Researcher: What is the target, and where does the binder sit?

Modeller: It is a STAS domain-containing protein from Marinilabilia. The binder, an antibody Fv, sits across helices and loops that mix hydrophobic and charged side chains. All structures and binding changes here are computed, not measured.

Researcher: The target sequence is: MTNTVLKYEIIEEPGLIVRYLKGQIDLTSLFSLMLKSVEDKRYSKNFGVLYDIRDAEFVVQKESIEDFLGKVRGNSDIVARKRVAFLTMNPNQVVFSSLLNRLAVTGLFSLHTFSTLPSALSFLNVDSSFFQEVENTLQALKGTDD

The starting design is: VH: QVQLLESGAELARPGASVKLSCKASGYTFTNNEMQWVRQRPGQGLEWIGAIYPLTGFTRYSQKFKGKATLTADTSSSTASMQLSSLASEDSAVYYCAREFYAIDYWGQGTSVTVSS VL: DIQMTQSPSSLSASLGGKVTITCKANQDIGRLLAWYQHKPGKGPRLLIYYINFLESGISSRFSGSGSGRDYSFSISNLEPEDAATYYCLQLYGEIDTFGGGTKLEIK

Structure prediction before any mutation:
């Protein structure tokens, strides 16, 4: 039985939303995480977004696509032209990233994928002095199960 | 219901410009990309470009860069395409189309005829 | 640019039969593939998106499959109304790209 994890943390300095995903992820659960993190009182529209999806596999169902796209496009905090970095080791995650890539191609996000944490953080304009704190945050998120 | 009402047929001379319009109704115009596609006589569908009305962000097929200019007027829910420097190969039916999860709604098409 | 190679360019089939049309991409397109029906004098009509999701109101006689670069579209139990030109469309790249089209005649 694979545990599913969708957790986030906000690091106010340097201004970063860190999202960790594990297991089989559907679009409904993903949107809930996105919404919860931008409704967090620490959130600012200027924050970059880091997704760690190296342990995740996305499941896309027909009924979820229309709802997900409508909800994302309708939320001005989610589509605030954020820099979005995906940390991935698995090309099979193209399914999820292709939907978000479509939104980026249409101008809603600045989205890129990376195979290493330092390269993702550099894209997000995170100074190297914060790299260990982000790594520690990711390890803490990975250590929690629901 | 979603409707896309395209402007009427155009007859133009070589070297002229035309502006095609597409009035949208039945959905939130600013939240969906508007796309433009053409079909020349006896040919397949060719994608021209798209505009996202909320931001004005545009993307174009390489073939149509410099030929087509896309705009959107959010107050009237109208997308427009200007075709410049018309030539005989620009004679075609031009469609506007909404994109959501795919291109899901299309106009009926506007015929453009370029003749000397 | 992502190129879509659609085949065959035309075909004829009998009422009640089945046909299959293929599209091949020159790269992986992340399941962002749709199929359209186009009849003269009308705008194209969306049939299938995301490889195999049937658009609302479209008959289950239409189906799609595929992965990576190779995609198929089928119509079963052919009806006279199915005479049309069919197109695949990729929605992955910075620009969208149609296949060359397949003209279907019903005998």
């Amino acid at each position: 039985m694979t545990n599913t994890v969708l957790k986030y943390e906000i690091i106010e300095e340097p201004g970063l939303i860190v999202r960790y995903l594990k297991g089989q992820i559907d679009l409904t659960s993903l949107f809930s995480l996105m919404l919860k993190s931008v409704e967090d009182k620490r959130y600012s529209k200027n924050f970059g977004v880091l997704y760690d999806i190296r342990d995740a596999e996305f499941v896309v169902q027909k009924e979820s696509i229309e709802d997900f796209l409508g909800k994302v496009r309708g939320n001005s905090d989610i589509v605030a032209r954020k820099r979005v970095a995906f940390l991935t080791m698995n090309p099979n995650q193209v399914v999820f990233s292709s939907l978000l890539n479509r939104l980026a191609v249409t101008g809603l996000f600045s989205l890129h994928t990376f195979s290493t944490l330092p390269s993702a953080l550099s894209f997000l304009n995170v100074d190297s002095s914060f790299f260990q704190e982000v790594e520690n945050t990711l390890q803490a998120l990975k250590g929690t199960d629901d | 219901q979603v409707q896309l009402l395209e402007s009427g047929a155009e007859l133009a001379r070589p070297g002229a410009s035309v502006k095609l319009s597409c009035k949208a109704s039945g959905y939130t115009f600013t939240n969906n990309e508007m796309q433009w596609v053409r079909q020349r006589p006896g040919q397949g569908l060719e994608w021209i470009g798209a505009i996202y009305p909320l931001t004005g962000f545009t993307r174009y097929s390489q073939k149509f860069k410099g030929k087509a200019t896309l705009t959107a007027d959010t107050s009237s829910s109208t997308a427009s395409m200007q075709l410049s420097s018309l030539a005989s190969e620009d004679s075609a039916v031009y469609y506007c189309a909404r994109e959501f999860y795919a291109i899901d709604y299309w106009g009926q098409g506007t015929s453009v005829t370029v003749s000397s | 640019d992502i190129q879509m190679t659609q085949s065959p360019s035309s075909l004829s089939a009998s009422l009640g039969g089945k046909v299959t049309i293929t599209c091949k991409a020159n790269q992986d397109i992340g399941r962002l593939l749709a199929w359209y029906q186009h009849k003269p004098g009308k705008g194209p009509r969306l049939l299938i998106y995301y490889i195999n999701f049937l658009e609302s109101g479209i008959s289950s006689r239409f189906s799609g499959s595929g992965s990576g670069r190779d995609y198929s579209f089928s119509i079963s139990n052919l009806e006279p109304e199915d005479a049309a030109t069919y197109y695949c469309l990729q929605l992955y790249g910075e620009i969208d790209t149609f296949g060359g089209g397949t003209k279907l005649e019903i005998k």

Numbering runs sequentially along each chain. Binder residues carry VH or VL, and unprefixed residues are the target's. Following VH Q35E/E99D and VL Y49D, how does binding compare with the start?

Modeller: It is predicted to be far worse, so the start remains the running best. Originally, VH E99 forms a salt bridge with R102, VH Q35 grazes that arginine, and VL Y49 rests against K62. The shorter aspartate may not reach R102, but the variant has no reliable pose to confirm that.

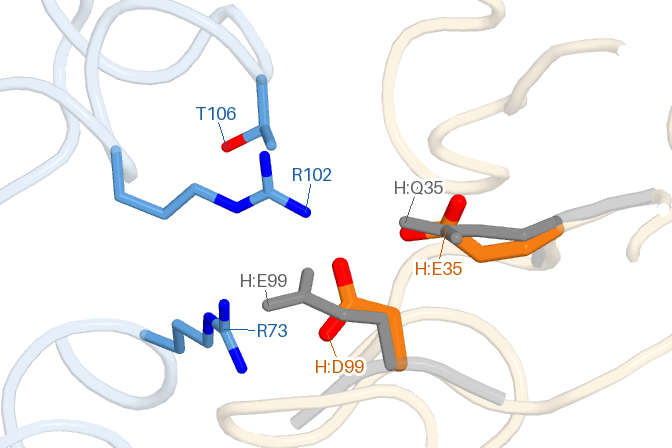
VH E99D/Q35E overlaid on the earlier pose near R73, R102 and T106, with old side chains gray, new ones orange and target residues blue. In every panel, a dashed line is a polar contact in that particular model; the text counts only contacts that most of the models share.

Researcher: Is VH L54F a favourable change?

Modeller: No, it is predicted to be strongly unfavourable. The leucine, in CDR-H2, has no steady target contact, and the variant cannot be placed confidently, so contacts leave this unexplained.

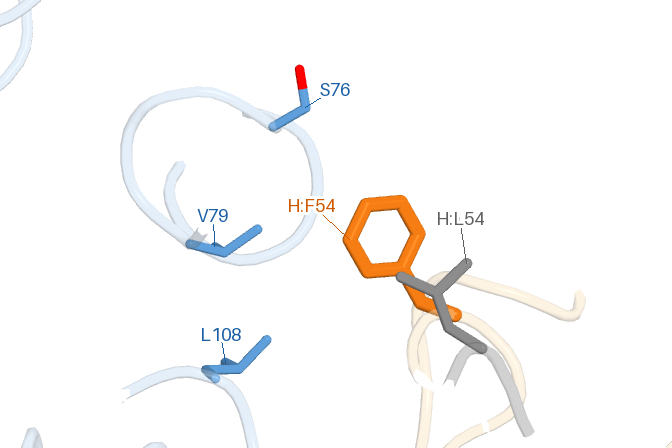
VH L54F beside S76, V79 and L108.

Researcher: Does VH N31D/Y52L with VL Y50I/L54Y improve binding?

Modeller: No, predicted binding declines sharply, with no dependable pose. Beforehand, VH N31 skims R73 and G74, VH Y52 touches L108, VL Y50 covers V60, I65 and L99, and the VL L54 backbone hydrogen-bonds to K62. Losing the aromatic rings may cost hydrophobic packing.

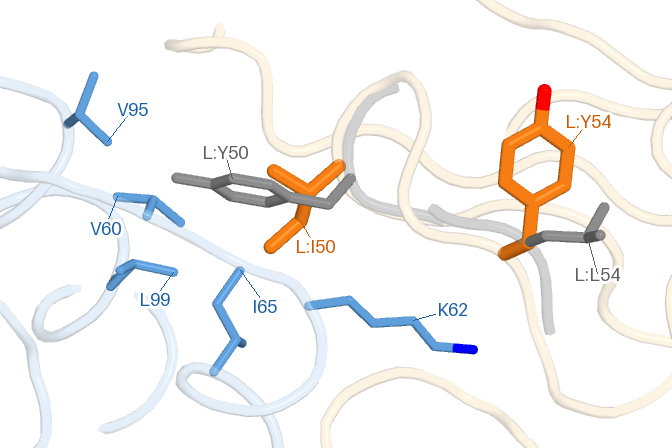
VL Y50I/L54Y with V60, K62, I65 and L99.

Researcher: Does VH N31D/F57Y/F100K with VL Y92R damage the interface?

Modeller: Yes, binding is expected to suffer badly, and the new contacts are uncertain. In the running best, VH F57 lies against T106 and G107, VH F100 against E66, L69 and G70, and VL Y92 against S98. Added positive charge may suit this arginine-bearing surface poorly.

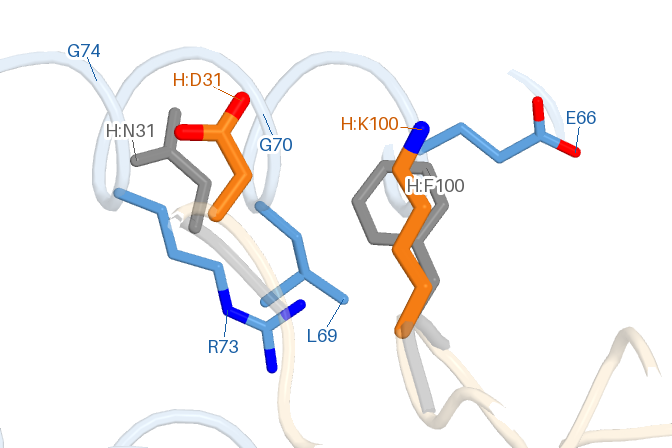
VH F100K/N31D overlaid on the earlier pose near E66, L69 and R73.

Researcher: How does VH F57L with VL Y49N/L91H/Y92A compare?

Modeller: It binds far worse in the prediction, without a settled pose. This round replaces aromatics touching T106, K62 and S98, along with VL L91, which leans on R102 and hydrogen-bonds to it through the backbone. No single substitution can be blamed.

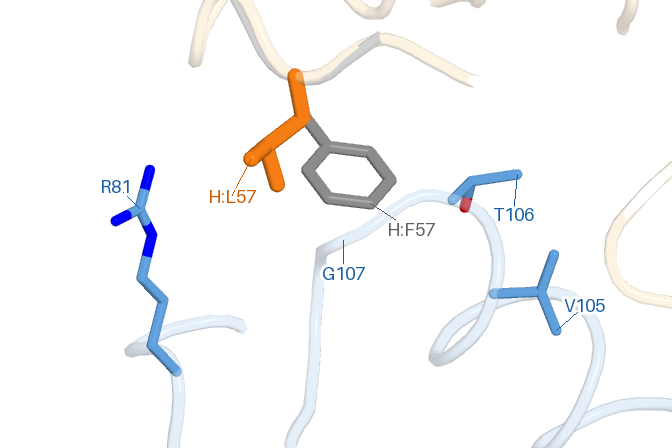
VH F57L overlaid on the earlier pose near R81, T106 and G107.

Researcher: Is VH E33I favourable?

Modeller: Yes, it is predicted to be favourable and becomes the running best. The CDR-H1 glutamate pairs with R102 and touches T106, whereas isoleucine meets V105. Burying a charge is costly, and R102 has other acidic partners in VH E99 and VL D96, so a hydrophobic contact may be worth more here.

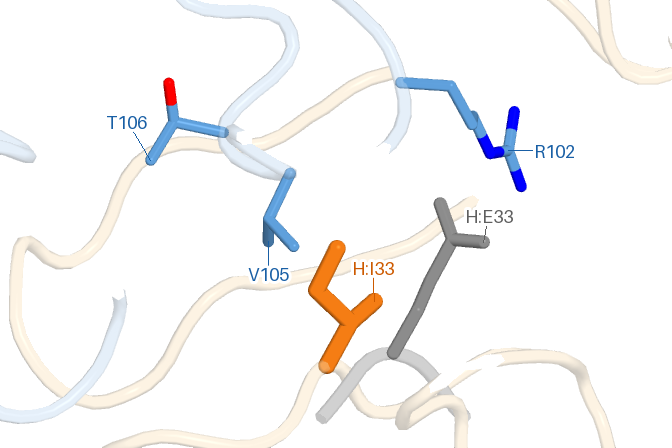
VH E33I with R102, V105 and T106.

Researcher: Does VH F57A/Y101I with VL R31F improve on that?

Modeller: Yes, computed binding improves, and all three carry forward. VH F57 contacts R81 and T106 through L108, while the alanine sits against L108 and F109. VH Y101I extends a contact with E66 to I65 and L69, and VL R31F extends one with V95 to V60 and L99.

Elsewhere, VH I33 and VH Y52 gain F109, and VH N31 hydrogen-bonds to the R73 backbone, while VH F100 loses E66, G70 and its bond to R73. Broader hydrophobic coverage plausibly explains the gain, though the contributions cannot be separated.

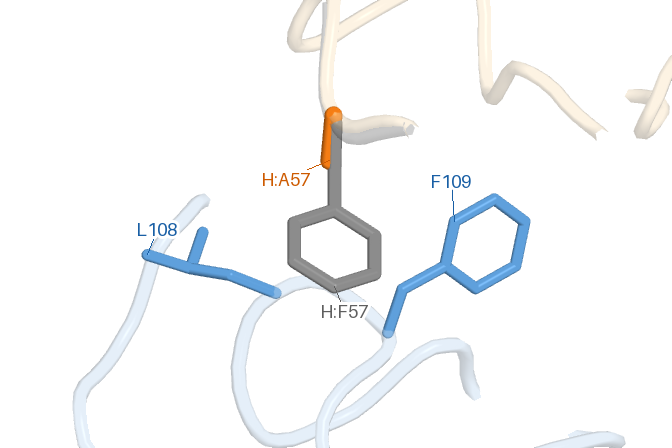
VH F57A near L108 and F109, with the old binder overlaid on the new pose.

Researcher: Does VH R59K harm the interface?

Modeller: Yes, predicted binding suffers greatly. The arginine lies against F109, and the lysine variant has no trustworthy pose. Both are positive, so side-chain shape may matter in this setting.

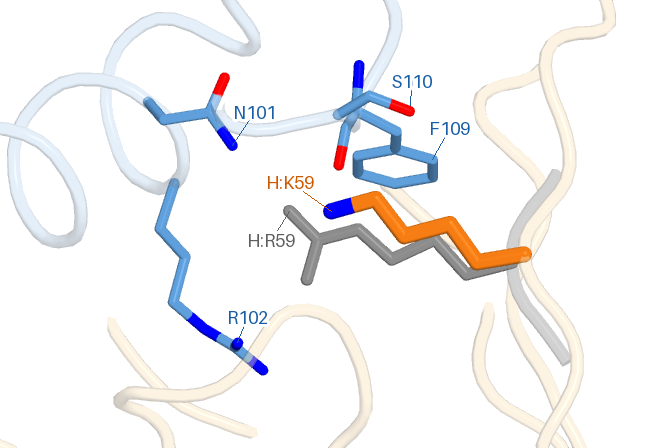
VH R59K overlaid on the earlier pose near N101, R102 and F109.

Researcher: Following VL Y92M, how does the binder compare?

Modeller: It is predicted to bind better, and the substitution stays. Both residues touch V94, V95 and S98, with a backbone hydrogen bond to S98, while VH I101 loses L69. Flexible methionine may fit the valines more comfortably, but the contacts alone do not explain the gain.

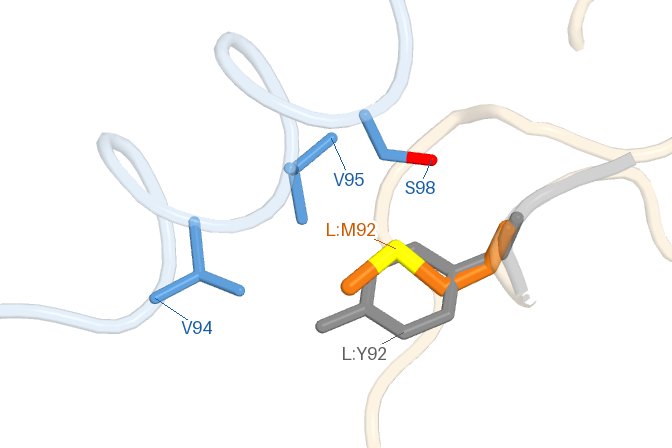
VL Y92M with V94, V95 and S98.

Researcher: Is VH Y52W/T55S/I101Q with VL L54I favourable?

Modeller: No, the prediction is strongly unfavourable, with no clear placement. Beforehand, VH Y52 meets V105, VH T55 meets R81, VH I101 meets I65 and E66, and VL L54 bonds to K62. Tryptophan might crowd its site, or polar glutamine might suit I65 poorly.

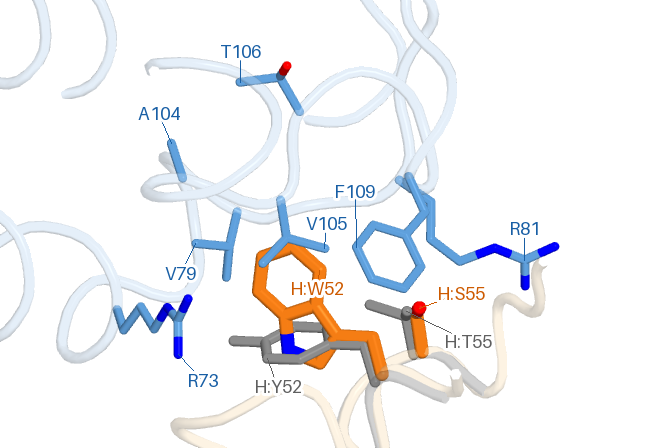
VH Y52W/T55S overlaid on the earlier pose near R81, V105 and F109.

Researcher: With VL M92 in place, does VH R59K improve binding?

Modeller: No, modelled binding again drops steeply, and the pose is unresolved. Despite sitting near the positive R102, the arginine now touches F109 and hydrogen-bonds to N101 and the F109 backbone. Lysine may be unable to reproduce that network.

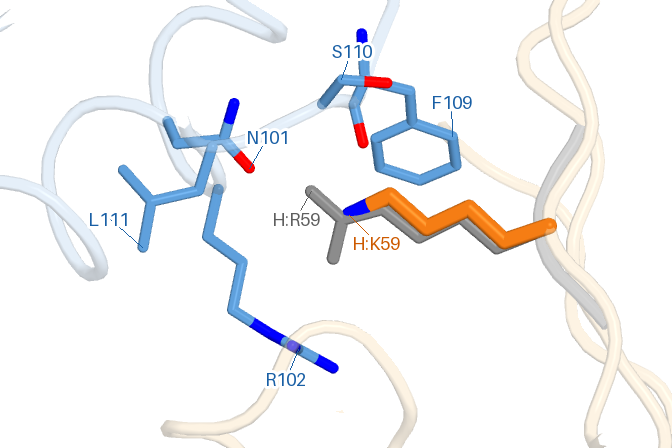
VH R59K overlaid on the earlier pose near N101, F109 and L111.

Researcher: Does VL Y49G/L54F/D96L damage the interface?

Modeller: Yes, binding is expected to suffer severely, and no firm pose emerges. VL Y49 and the VL L54 backbone engage K62, while VL D96 forms a salt bridge with R102. Removing that acid is a plausible cause, though it is not isolated.

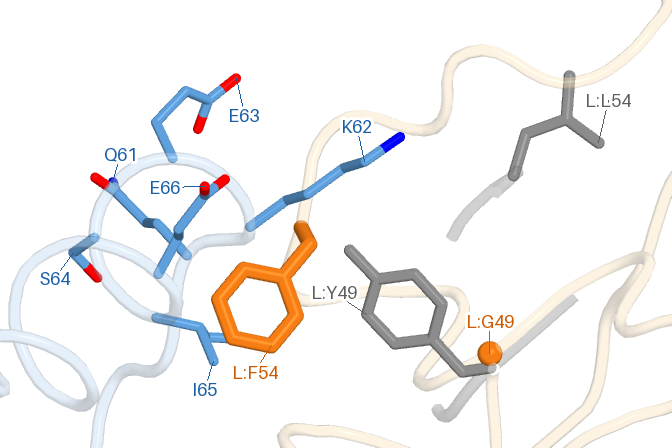
VL L54F/Y49G overlaid on the earlier pose near Q61, K62 and I65.

Researcher: How does VH N32D compare with the running best?

Modeller: It is predicted to bind far worse. Asparagine only brushes R73, whereas aspartate forms a salt bridge with it, and VH I101 regains L69. However, VH N31 loses its packing against R73, VH E99 its packing against R102, and VH R59 its bond to F109. Those losses may outweigh the new bridge.

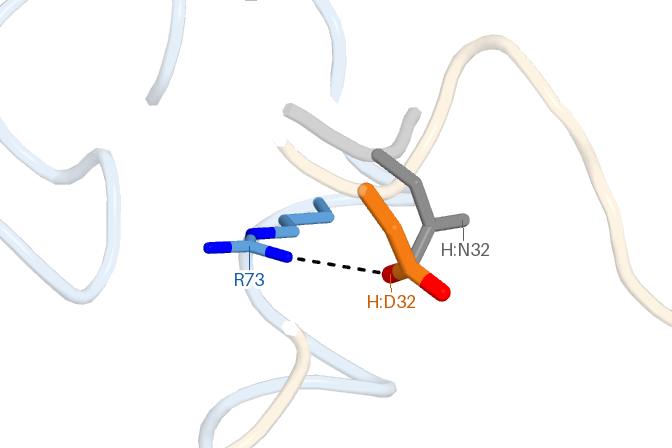
VH N32D beside R73.

Researcher: Is VL L91D favourable?

Modeller: No, it is computed to be highly unfavourable. Leucine engages R102, but the variant adopts a different pose, with aspartate bonding to K45 and S76. This suggests that the position needs nonpolar packing, even beside an arginine.

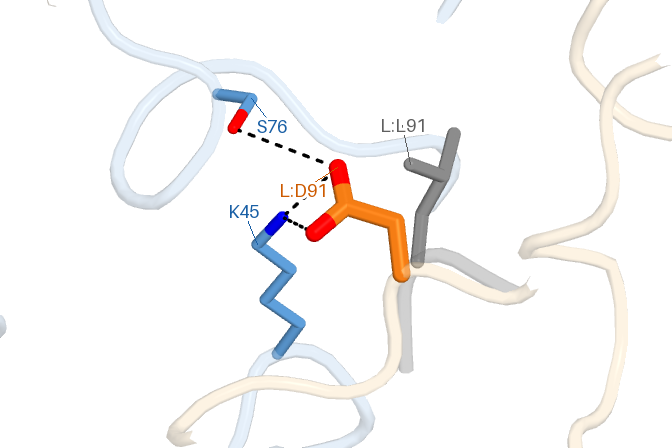
VL L91D near K45 and S76, with the old binder overlaid on the new pose.

Researcher: Does VH N31E/N32D/R59K/F100G improve binding?

Modeller: Yes, predicted binding improves, and all four are kept. VH E31 preserves the packing and backbone bond with R73, and VH D32 adds a salt bridge to it. VH K59 keeps touching F109 but lacks the arginine's hydrogen bonds. VH F100G trades packing against L69 for glancing contact with L69 and R73. Meanwhile, VH I33 gains V105, and VH E99 gains a backbone bond to R73 while losing packing against R102.

VH N32D and VH R59K each fare badly alone, so context appears decisive. Glycine may let CDR-H3 settle around R73, but no variant tests it separately.

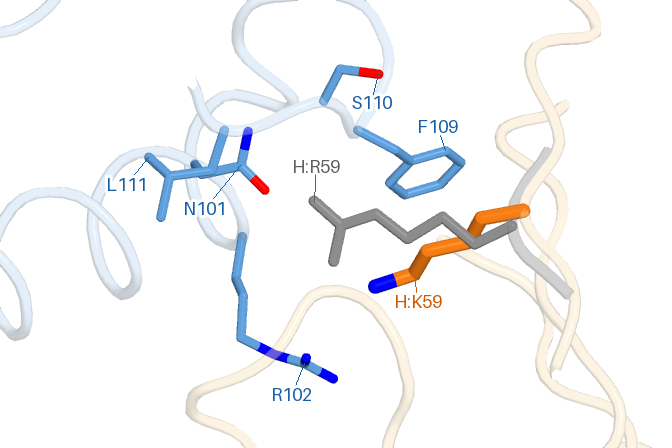
VH R59K with N101, R102 and F109.

Researcher: Which design is best overall?

Modeller: The one carrying VH N31E/N32D/E33I/F57A/R59K/F100G/Y101I and VL R31F/Y92M. It is predicted to bind far better than the start, with a confidently modelled interface. Its sequence is: VH: QVQLLESGAELARPGASVKLSCKASGYTFTEDIMQWVRQRPGQGLEWIGAIYPLTGATKYSQKFKGKATLTADTSSSTASMQLSSLASEDSAVYYCAREGIAIDYWGQGTSVTVSS VL: DIQMTQSPSSLSASLGGKVTITCKANQDIGFLLAWYQHKPGKGPRLLIYYINFLESGISSRFSGSGSGRDYSFSISNLEPEDAATYYCLQLMGEIDTFGGGTKLEIK

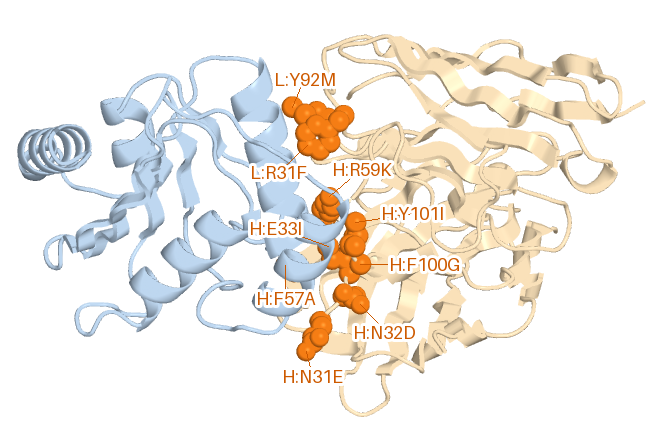
The final complex, with the target pale blue, the binder pale orange and changed side chains as orange spheres.

Researcher: What does this target want from a binder?

Modeller: The predictions favour hydrophobic coverage around well-placed acids. VH I33, aromatic VH Y52 and small VH A57 cover the V105, L108 and F109 patch. VL F31, VL L32, VL Y50 and flexible VL M92 cover the V94 to L99 stretch, while aliphatic VH I101 meets I65 and L69. The aromatics VL Y49 and VL F53 lie against K62.

R102 takes the acids VH E99 and VL D96, with nonpolar VL L91 alongside. R73 takes VH E31 and VH D32, an arrangement favoured only in combination with VH K59 and VH G100.

The predictions argue against acids at VH 33 or VL 91, phenylalanine at VH 54, and VH N32D or VH R59K alone. More tentatively, since those rounds change several residues together, they discourage removing the tyrosines at VH 52, VL 49 and VL 50, or altering the remaining acids that hold R102.